# Replacements in a minibinder against a DUF5615 domain-containing protein

The target was a DUF5615 domain-containing protein from a Thermoplasmatota archaeon.

Target sequence: MRLILDENLPSDVKEEVIEFHEAEDFVDIDEEFEGMLDFKIVDMMDEGDLMITRDKELHENLLDTGRKSVYYDIERKNLVDIQIKITYYLKGYDNERVHESLEENQHVKEGKTQLRERFEELKKENAELRSRVNVLEGKLESVLKTAESAFEEKED

Starting binder sequence: SEEMLKEVEKKYDVLQDIADQLDDVSIEIAETGSQEAKKERKALVIELVDNLDELYEIKKQVNQ

Predicted starting complex, target first:
């Protein structure tokens, strides 16, 4: 997996990403393609490339086109999220699986509440299914009683 | 089932503990630049991802 380090990433962020990935295969846009327009950078990306960018609009466009991208938010300075995404992409997961996993991680502190809601939904569905079974069992019992009465009449 | 709810709750507790450790080690890295702390952060990220994968599989069973 080749890392594409977009323009204007802090040097410490670039170092951390390269070190974490243990990457020898990367492109630093600031050093190699300074001033290159976004659409040309996107055009040069191969299927296996991962972009790391501060540009939220570029990030979203890359994901929308099926390319791999990680957004660095300089205000949050959340390097751990980047490392999590890199780890998932290294495992060969596609953008959909990565998105689902990150969404789940975001819900970790809300996990008990969200799990409670899903459990209540399943309980409701189970209760509905049990009600349908009870109705069907009642209809079967009625049919059996009707058949039993008809048999008794014939034996008389 | 309540057993699956307990299993998911245990997994969330594990994930929250890993996240707390990641916060602590990230502060240490910011303050000291410790290479040992950076190695610990990498191990914690891998552990977090592995536990998220396990949670994904548990939730997949619940939805089936």
């Amino acid at each position: 997996m080749r890392l594409i380090l977009d323009e204007n990433l802090p040097s410490d962020v670039k170092e951390e990403v390269i070190e974490f990935h243990e990457a020898e295969d990367f492109v630093d846009i600031d050093e190699e393609f300074e001033g290159m327009l976004d659409f040309k950078i996107v055009d040069m990306m191969d299927e296996g490339d991962l972009m790391i960018t501060r540009d939220k609009e570029l990030h979203e466009n890359l994901l929308d086109t099926g390319r791999k991208s990680v957004y660095y938010d300089i205000e949050r300075k959340n390097l751990v999220d980047i490392q999590i995404k890199i780890t998932y992409y290294l495992k060969g997961y596609d953008n959909e699986r990565v998105h689902e996993s990150l969404e789940e991680n975001q819900h970790v502190k809300e996990g008990k509440t969200q799990l409670r809601e899903r459990f209540e939904e399943l309980k409701k569905e189970n209760a509905e299914l049990r009600s349908r079974v009870n109705v069907l069992e009642g209809k079967l019992e009625s049919v059996l009683k009707t058949a039993e009465s008809a048999f008794e009449e014939k034996e008389d | 089932s309540e057993e699956m709810l307990k299993e998911v709750e245990k997994k969330y507790d594990v994930l929250q503990d890993i996240a707390d450790q990641l916060d602590d080690v990230s502060i240490e890295i910011a303050e000291t630049g410790s290479q040992e702390a950076k190695k610990e952060r990498k191990a914690l990220v891998i552990e977090l991802v592995d536990n998220l994968d396990e949670l994904y599989e548990i939730k997949k069973q619940v939805n089936q």

All structures and outcomes here were predicted by a model rather than measured, and real binding may differ.

## 1. K38R and K42H

With K38R and K42H in the binder's second helix, predicted binding improved. Arg38 kept the lysine's salt bridge to target Glu16, added one to Glu19 and lay against Phe20. His42 gave up a bridge to target Glu22 but still touched Phe20 and hydrogen-bonded to its backbone. Arginine's broad charged group may suit these neighboring glutamates, although neither replacement was tested alone. This design became the baseline.

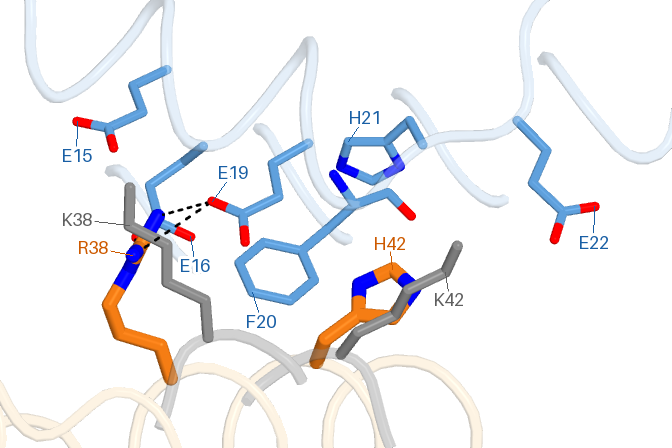
K38R and K42H near target Glu16, Glu19, Phe20 and Glu22, with old side chains gray, new ones orange and target residues blue. Here and below, any dashes link polar atoms that lie close in one sampled model; a bond that most other predictions lack is treated as absent in the text.

## 2. Y12K, R41Y, I46R and E57D

The combination of Y12K, R41Y, I46R and E57D scored far below the baseline. Binder Tyr12 had covered target Val108, Lys112 and Leu115, whereas lysine only grazed Glu104. Tyr41 lost the salt bridge to target Glu16. In a shifted pose, Arg46 reached target Phe20 and Asp57 paired with target Arg97, apparently too little compensation.

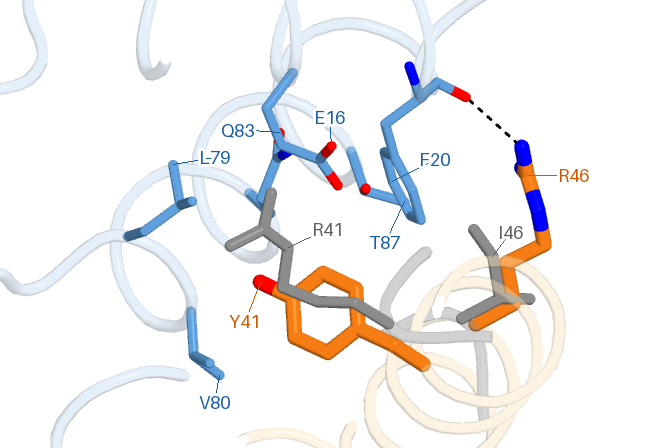
R41Y and I46R beside target Glu16, Phe20, Val80 and Thr87.

## 3. L5I, E9Y, V45T and L55K

Introducing L5I, E9Y, V45T and L55K sharply reduced predicted binding. Binder positions 5 and 9 had been peripheral, while Val45 had rested on target Gln83 and Ile84, and Leu55 on target Glu104. Added polarity at these packing sites may have been costly, but the variant could not be placed reliably enough to tell.

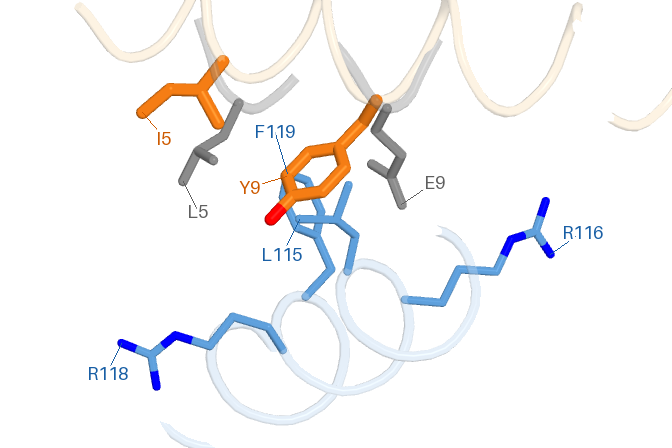
E9Y and L5I, overlaid on the baseline pose, near target Leu115, Arg116 and Phe119.

## 4. Y12M and R41E

Together, Y12M and R41E were predicted to destabilize the complex greatly. Met12 preserved the tyrosine's contacts with target Val108, Lys112 and Leu115. Glu41 hydrogen-bonded to target Gln83 but put a negative charge beside Glu16, the arginine's former partner. Binder Arg38 also lost its bridge to target Glu19. Turning attraction into repulsion seemed the likeliest cause.

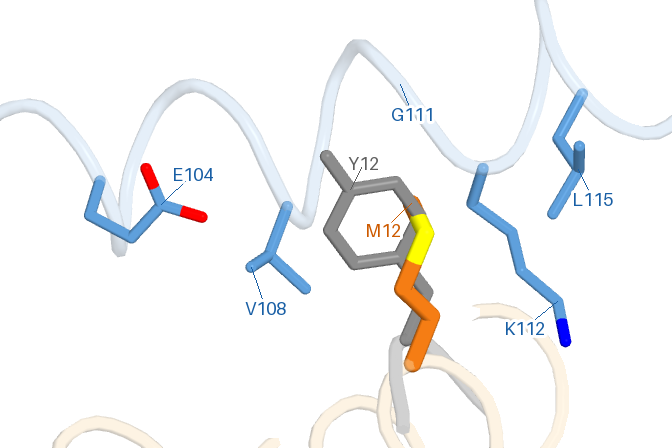
Y12M among target Val108, Lys112 and Leu115.

## 5. H42Y, V45A, V49S and Y56D

This step combined H42Y, V45A, V49S and Y56D, and it scored far below the baseline. No dependable pose emerged. The binder's valines had covered target Gln83, Ile84, Thr87 and Tyr88, so alanine and serine probably supplied too little nonpolar surface. The other replacements, facing target Phe20 and Arg97, may also have contributed.

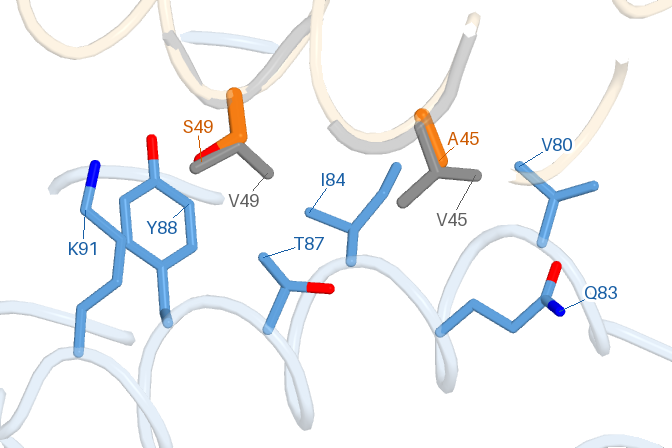
V49S and V45A, overlaid on the baseline pose, near target Gln83, Ile84, Thr87 and Tyr88.

## 6. D53A and L55F

After D53A and L55F, predicted binding was reduced. Binder Asp53 had formed salt bridges with target Lys91 and Arg97 and a hydrogen bond with Tyr93, none of which alanine's methyl group could make. Phe55, though larger than leucine, lost the contact with target Glu104. Either loss could have accounted for the decline.

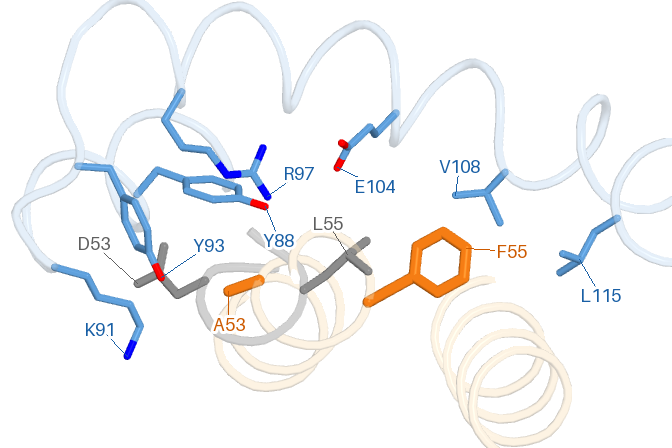
D53A and L55F with target Lys91, Tyr93, Arg97 and Glu104.

## 7. Y12M, L15V, Q16I and L48Y

The design carrying Y12M, L15V, Q16I and L48Y scored far above the baseline. Binder Leu48 had rested on target Ile84; tyrosine kept that contact, extended to Val108 and hydrogen-bonded to Asn105. On the binder's first helix, Ile16 settled against target Lys112 and Leu115, where glutamine had hardly engaged. Met12 and Val15 both still touched target Val108, and target Lys112 exchanged binder Asp13 for Asp20 and Asp23 as salt-bridge partners.

Fuller coverage of this helical stretch plausibly explained the gain, though no single replacement could be credited. All four were carried into the new baseline.

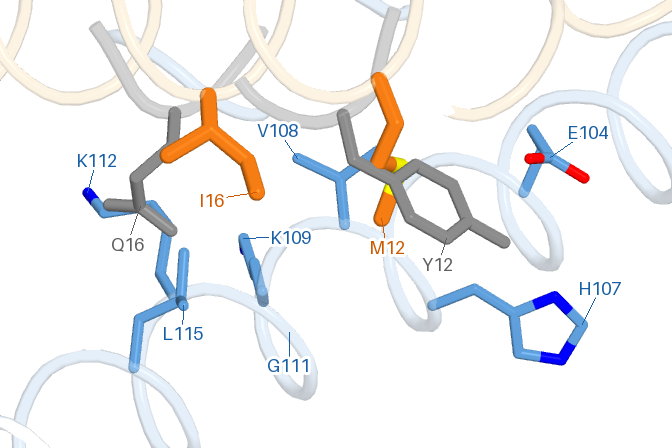
Y12M and Q16I facing target Val108, Lys112 and Leu115.

## 8. R38S, K39E, Y48M and D53I

R38S, K39E, Y48M and D53I jointly reduced predicted binding. Ser38 offered target Glu16 a hydrogen bond in place of arginine's salt bridges, and Glu39 lost touch with target Phe20. Met48 merely brushed target Ile84, while Ile53 substituted packing for charge pairing around target Lys91. The binder shifted, perhaps because it had lost polar anchors all along its second helix.

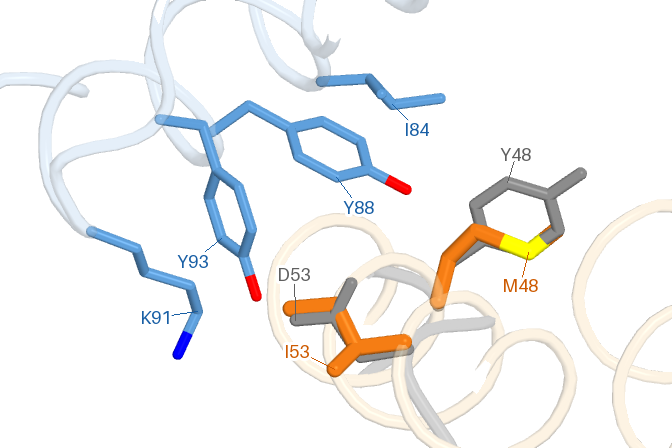
D53I and Y48M near target Ile84, Tyr88, Lys91 and Tyr93, with the baseline binder overlaid on the new pose.

## 9. V15L, V49Q, L55H and K59Y

V15L, V49Q, L55H and K59Y were predicted to destabilize the complex severely. The binder's placement became uncertain, leaving only the old contacts as evidence. Leu15 had been accommodated earlier, so suspicion fell more on polar Gln49 facing target Ile84 and Tyr88, and on the removal of Leu55 and Lys59, the partners of target Glu104.

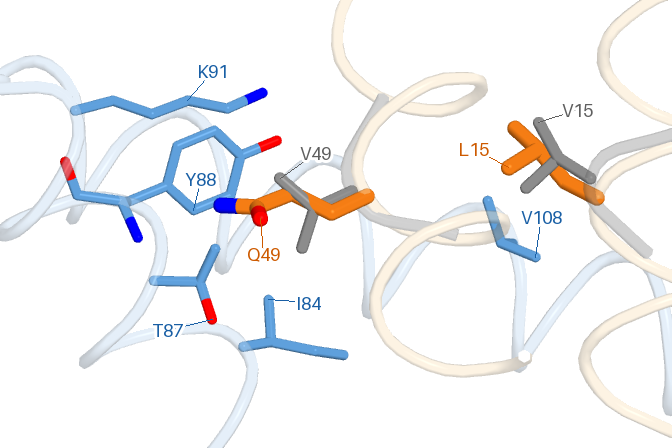
V49Q and V15L with target Ile84, Thr87, Tyr88 and Val108.

## 10. A19K, L22I, V49P and Y56H

With A19K, L22I, V49P and Y56H, predicted binding was greatly reduced. Lys19 lost alanine's contact with target Lys112, whose bridges to binder Asp20 and Asp23 also disappeared, possibly through charge repulsion. Ile22 scarcely reached target Val80. Pro49 still met target Thr87 and Tyr88, but proline lacks a backbone amide hydrogen and may have strained the helix. New hydrogen bonds from His56 to target Arg97 and Glu104 did not rescue the design.

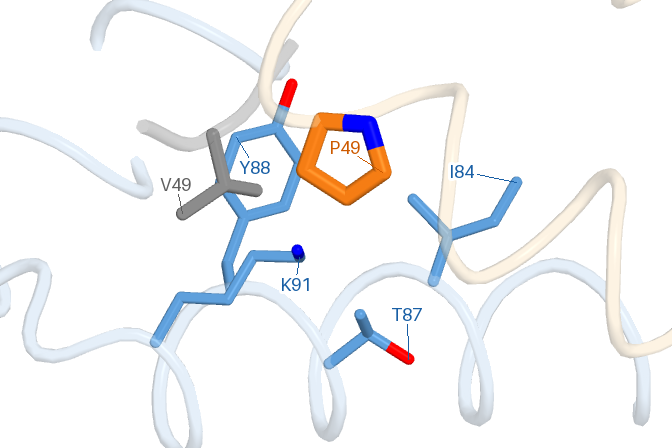
V49P beside target Ile84, Thr87, Tyr88 and Lys91.

## 11. I16D, V49I, L52F and K59Y

A variant with I16D, V49I, L52F and K59Y scored far below the baseline. Asp16 traded packing on target Lys112 and Leu115 for a bridge to Arg116, and Tyr59 no longer paired with target Glu104. Ile49 retained valine's contacts, but Phe52 only skimmed target Tyr88, where leucine had also met Glu104 and Asn105. The pose moved, and the binder's first helix lost its packing on target Val108, suggesting a poorer overall fit.

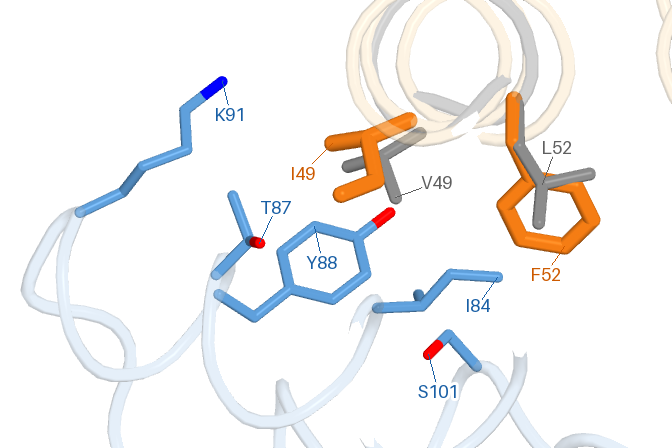
V49I and L52F near target Ile84, Thr87 and Tyr88, with the baseline binder overlaid on the new pose.

## 12. S26A, R41Y, H42R and Y56F

The replacements S26A, R41Y, H42R and Y56F strongly reduced predicted binding. Ala26 remained marginal. Tyr41 lay against target Val80 and Gln83 but forfeited the Glu16 salt bridge, while Arg42 and Phe56 lost hydrogen bonds to the target's Phe20 backbone and Glu100, respectively. As in steps 2 and 4, removing binder Arg41 accompanied a large decline, which suggested that its charge mattered.

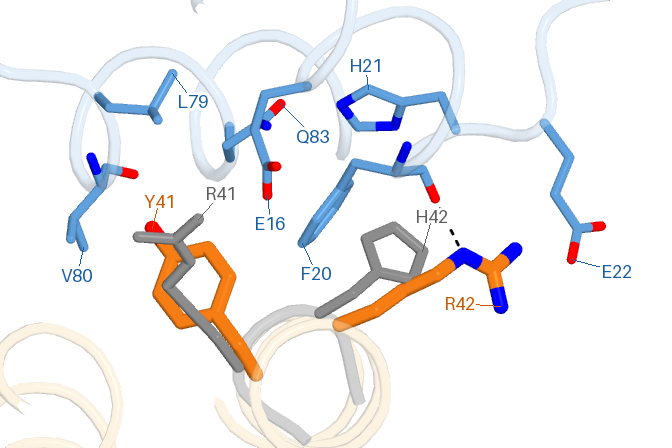
R41Y and H42R with target Glu16, Phe20, Val80 and Gln83.

## 13. S1P and L52Q

Pairing S1P with L52Q was predicted to destabilize the complex. Binder position 1 made no lasting target contact in either form. Gln52 hydrogen-bonded to target Asn105 but surrendered leucine's packing against Tyr88, Glu104 and Asn105, and nearby binder Tyr48 lost contact with target Val108.

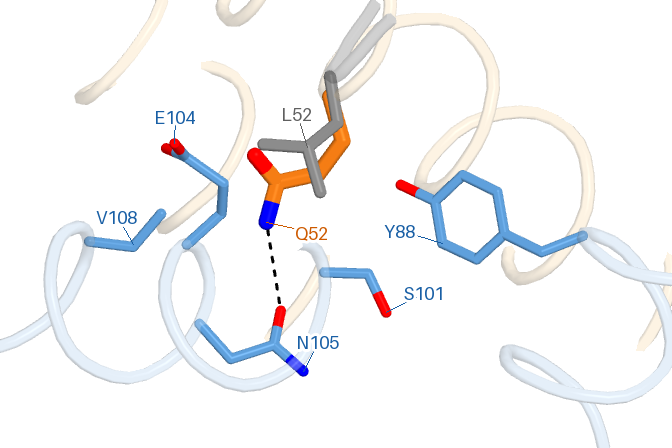
L52Q among target Tyr88, Glu104, Asn105 and Val108.

## 14. E9T and L52Q

E9T with L52Q likewise scored below the baseline. Binder position 9 stayed off the interface. Gln52 hydrogen-bonded to target Asn105 and the Glu104 backbone, yet again left Tyr88, and binder Tyr48 again parted from target Val108. The repeat implicated L52Q: hydrogen bonds, which a polar group can also make with water, apparently did not repay the lost nonpolar packing.

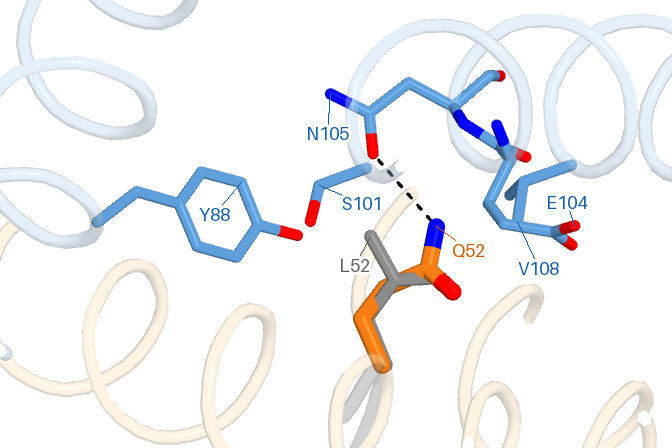
L52Q beside target Tyr88, Ser101, Glu104 and Asn105.

## 15. A30L and K59R

A30L and K59R left predicted binding essentially unchanged. Neither alanine nor leucine at binder position 30 engaged the target. Arg59 reproduced lysine's packing and salt bridge with target Glu104, suggesting that either long cation served. The baseline was retained.

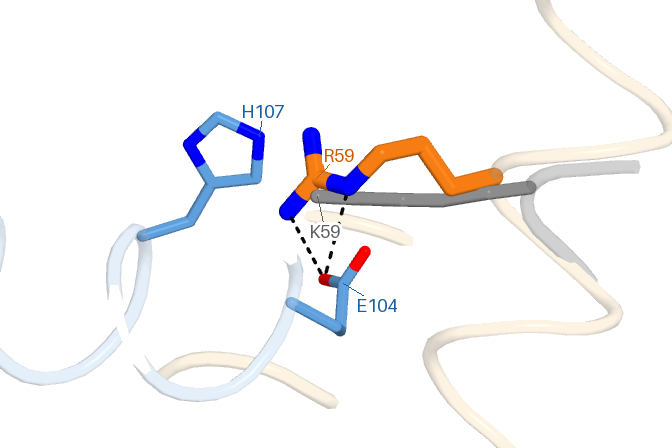
K59R near target Glu104 and His107.

## 16. R38A and Y48W

With R38A and Y48W, the design scored far below the baseline. Trp48 kept tyrosine's contacts with target Ile84, Asn105 and Val108, including the hydrogen bond. Ala38 still touched target Phe20 but could not pair with Glu16 or Glu19. The lost charge was a plausible cause, although binder Leu52 also parted from target Tyr88, and a cost from tryptophan's bulk could not be excluded.

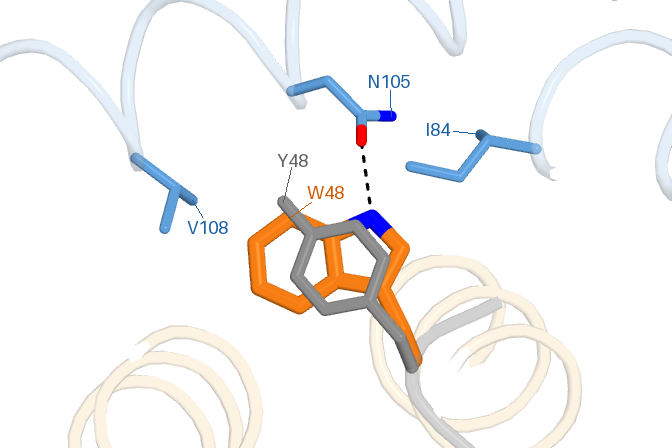
Y48W against target Ile84, Asn105 and Val108.

## The final design and the target's preferences

The best design came from step 7 and scored far above the start. It carried Y12M, L15V, Q16I, K38R, K42H and L48Y.

Final binder sequence: SEEMLKEVEKKMDVVIDIADQLDDVSIEIAETGSQEARKERHALVIEYVDNLDELYEIKKQVNQ

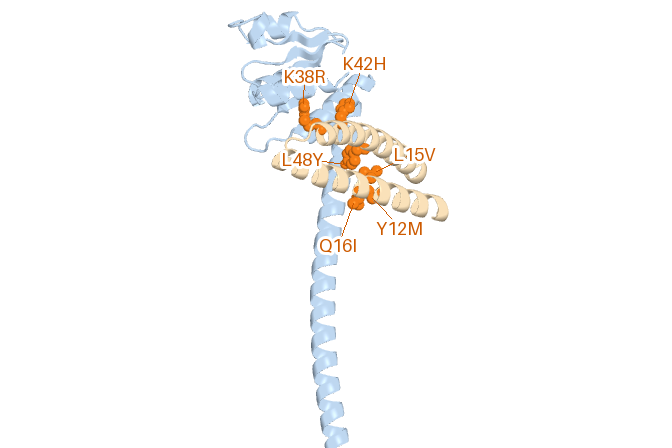
The final complex, with the target pale blue, the binder pale orange and side chains that differ from the start as orange spheres.

The predictions favored a largely nonpolar center, although grouped replacements left individual preferences as inferences. On the binder's second helix, Val45, Val49 and Leu52 covered the target surface around Ile84 and Tyr88, while Tyr48 combined aromatic packing with a hydrogen bond to target Asn105. On the first helix, hydrophobic Met12, Val15 and Ile16 covered target Val108, Lys112 and Leu115.

Around that center, the predictions favored complementary charges: arginines at binder positions 38 and 41 for the target's Glu16 and Glu19 patch, Asp53 for target Lys91 and Arg97, Asp20 and Asp23 for target Lys112, and lysine or arginine at 59 for target Glu104. They disfavored designs that removed or reversed these charges, put polar side chains at binder positions 45, 49 or 52, or placed proline within the second helix.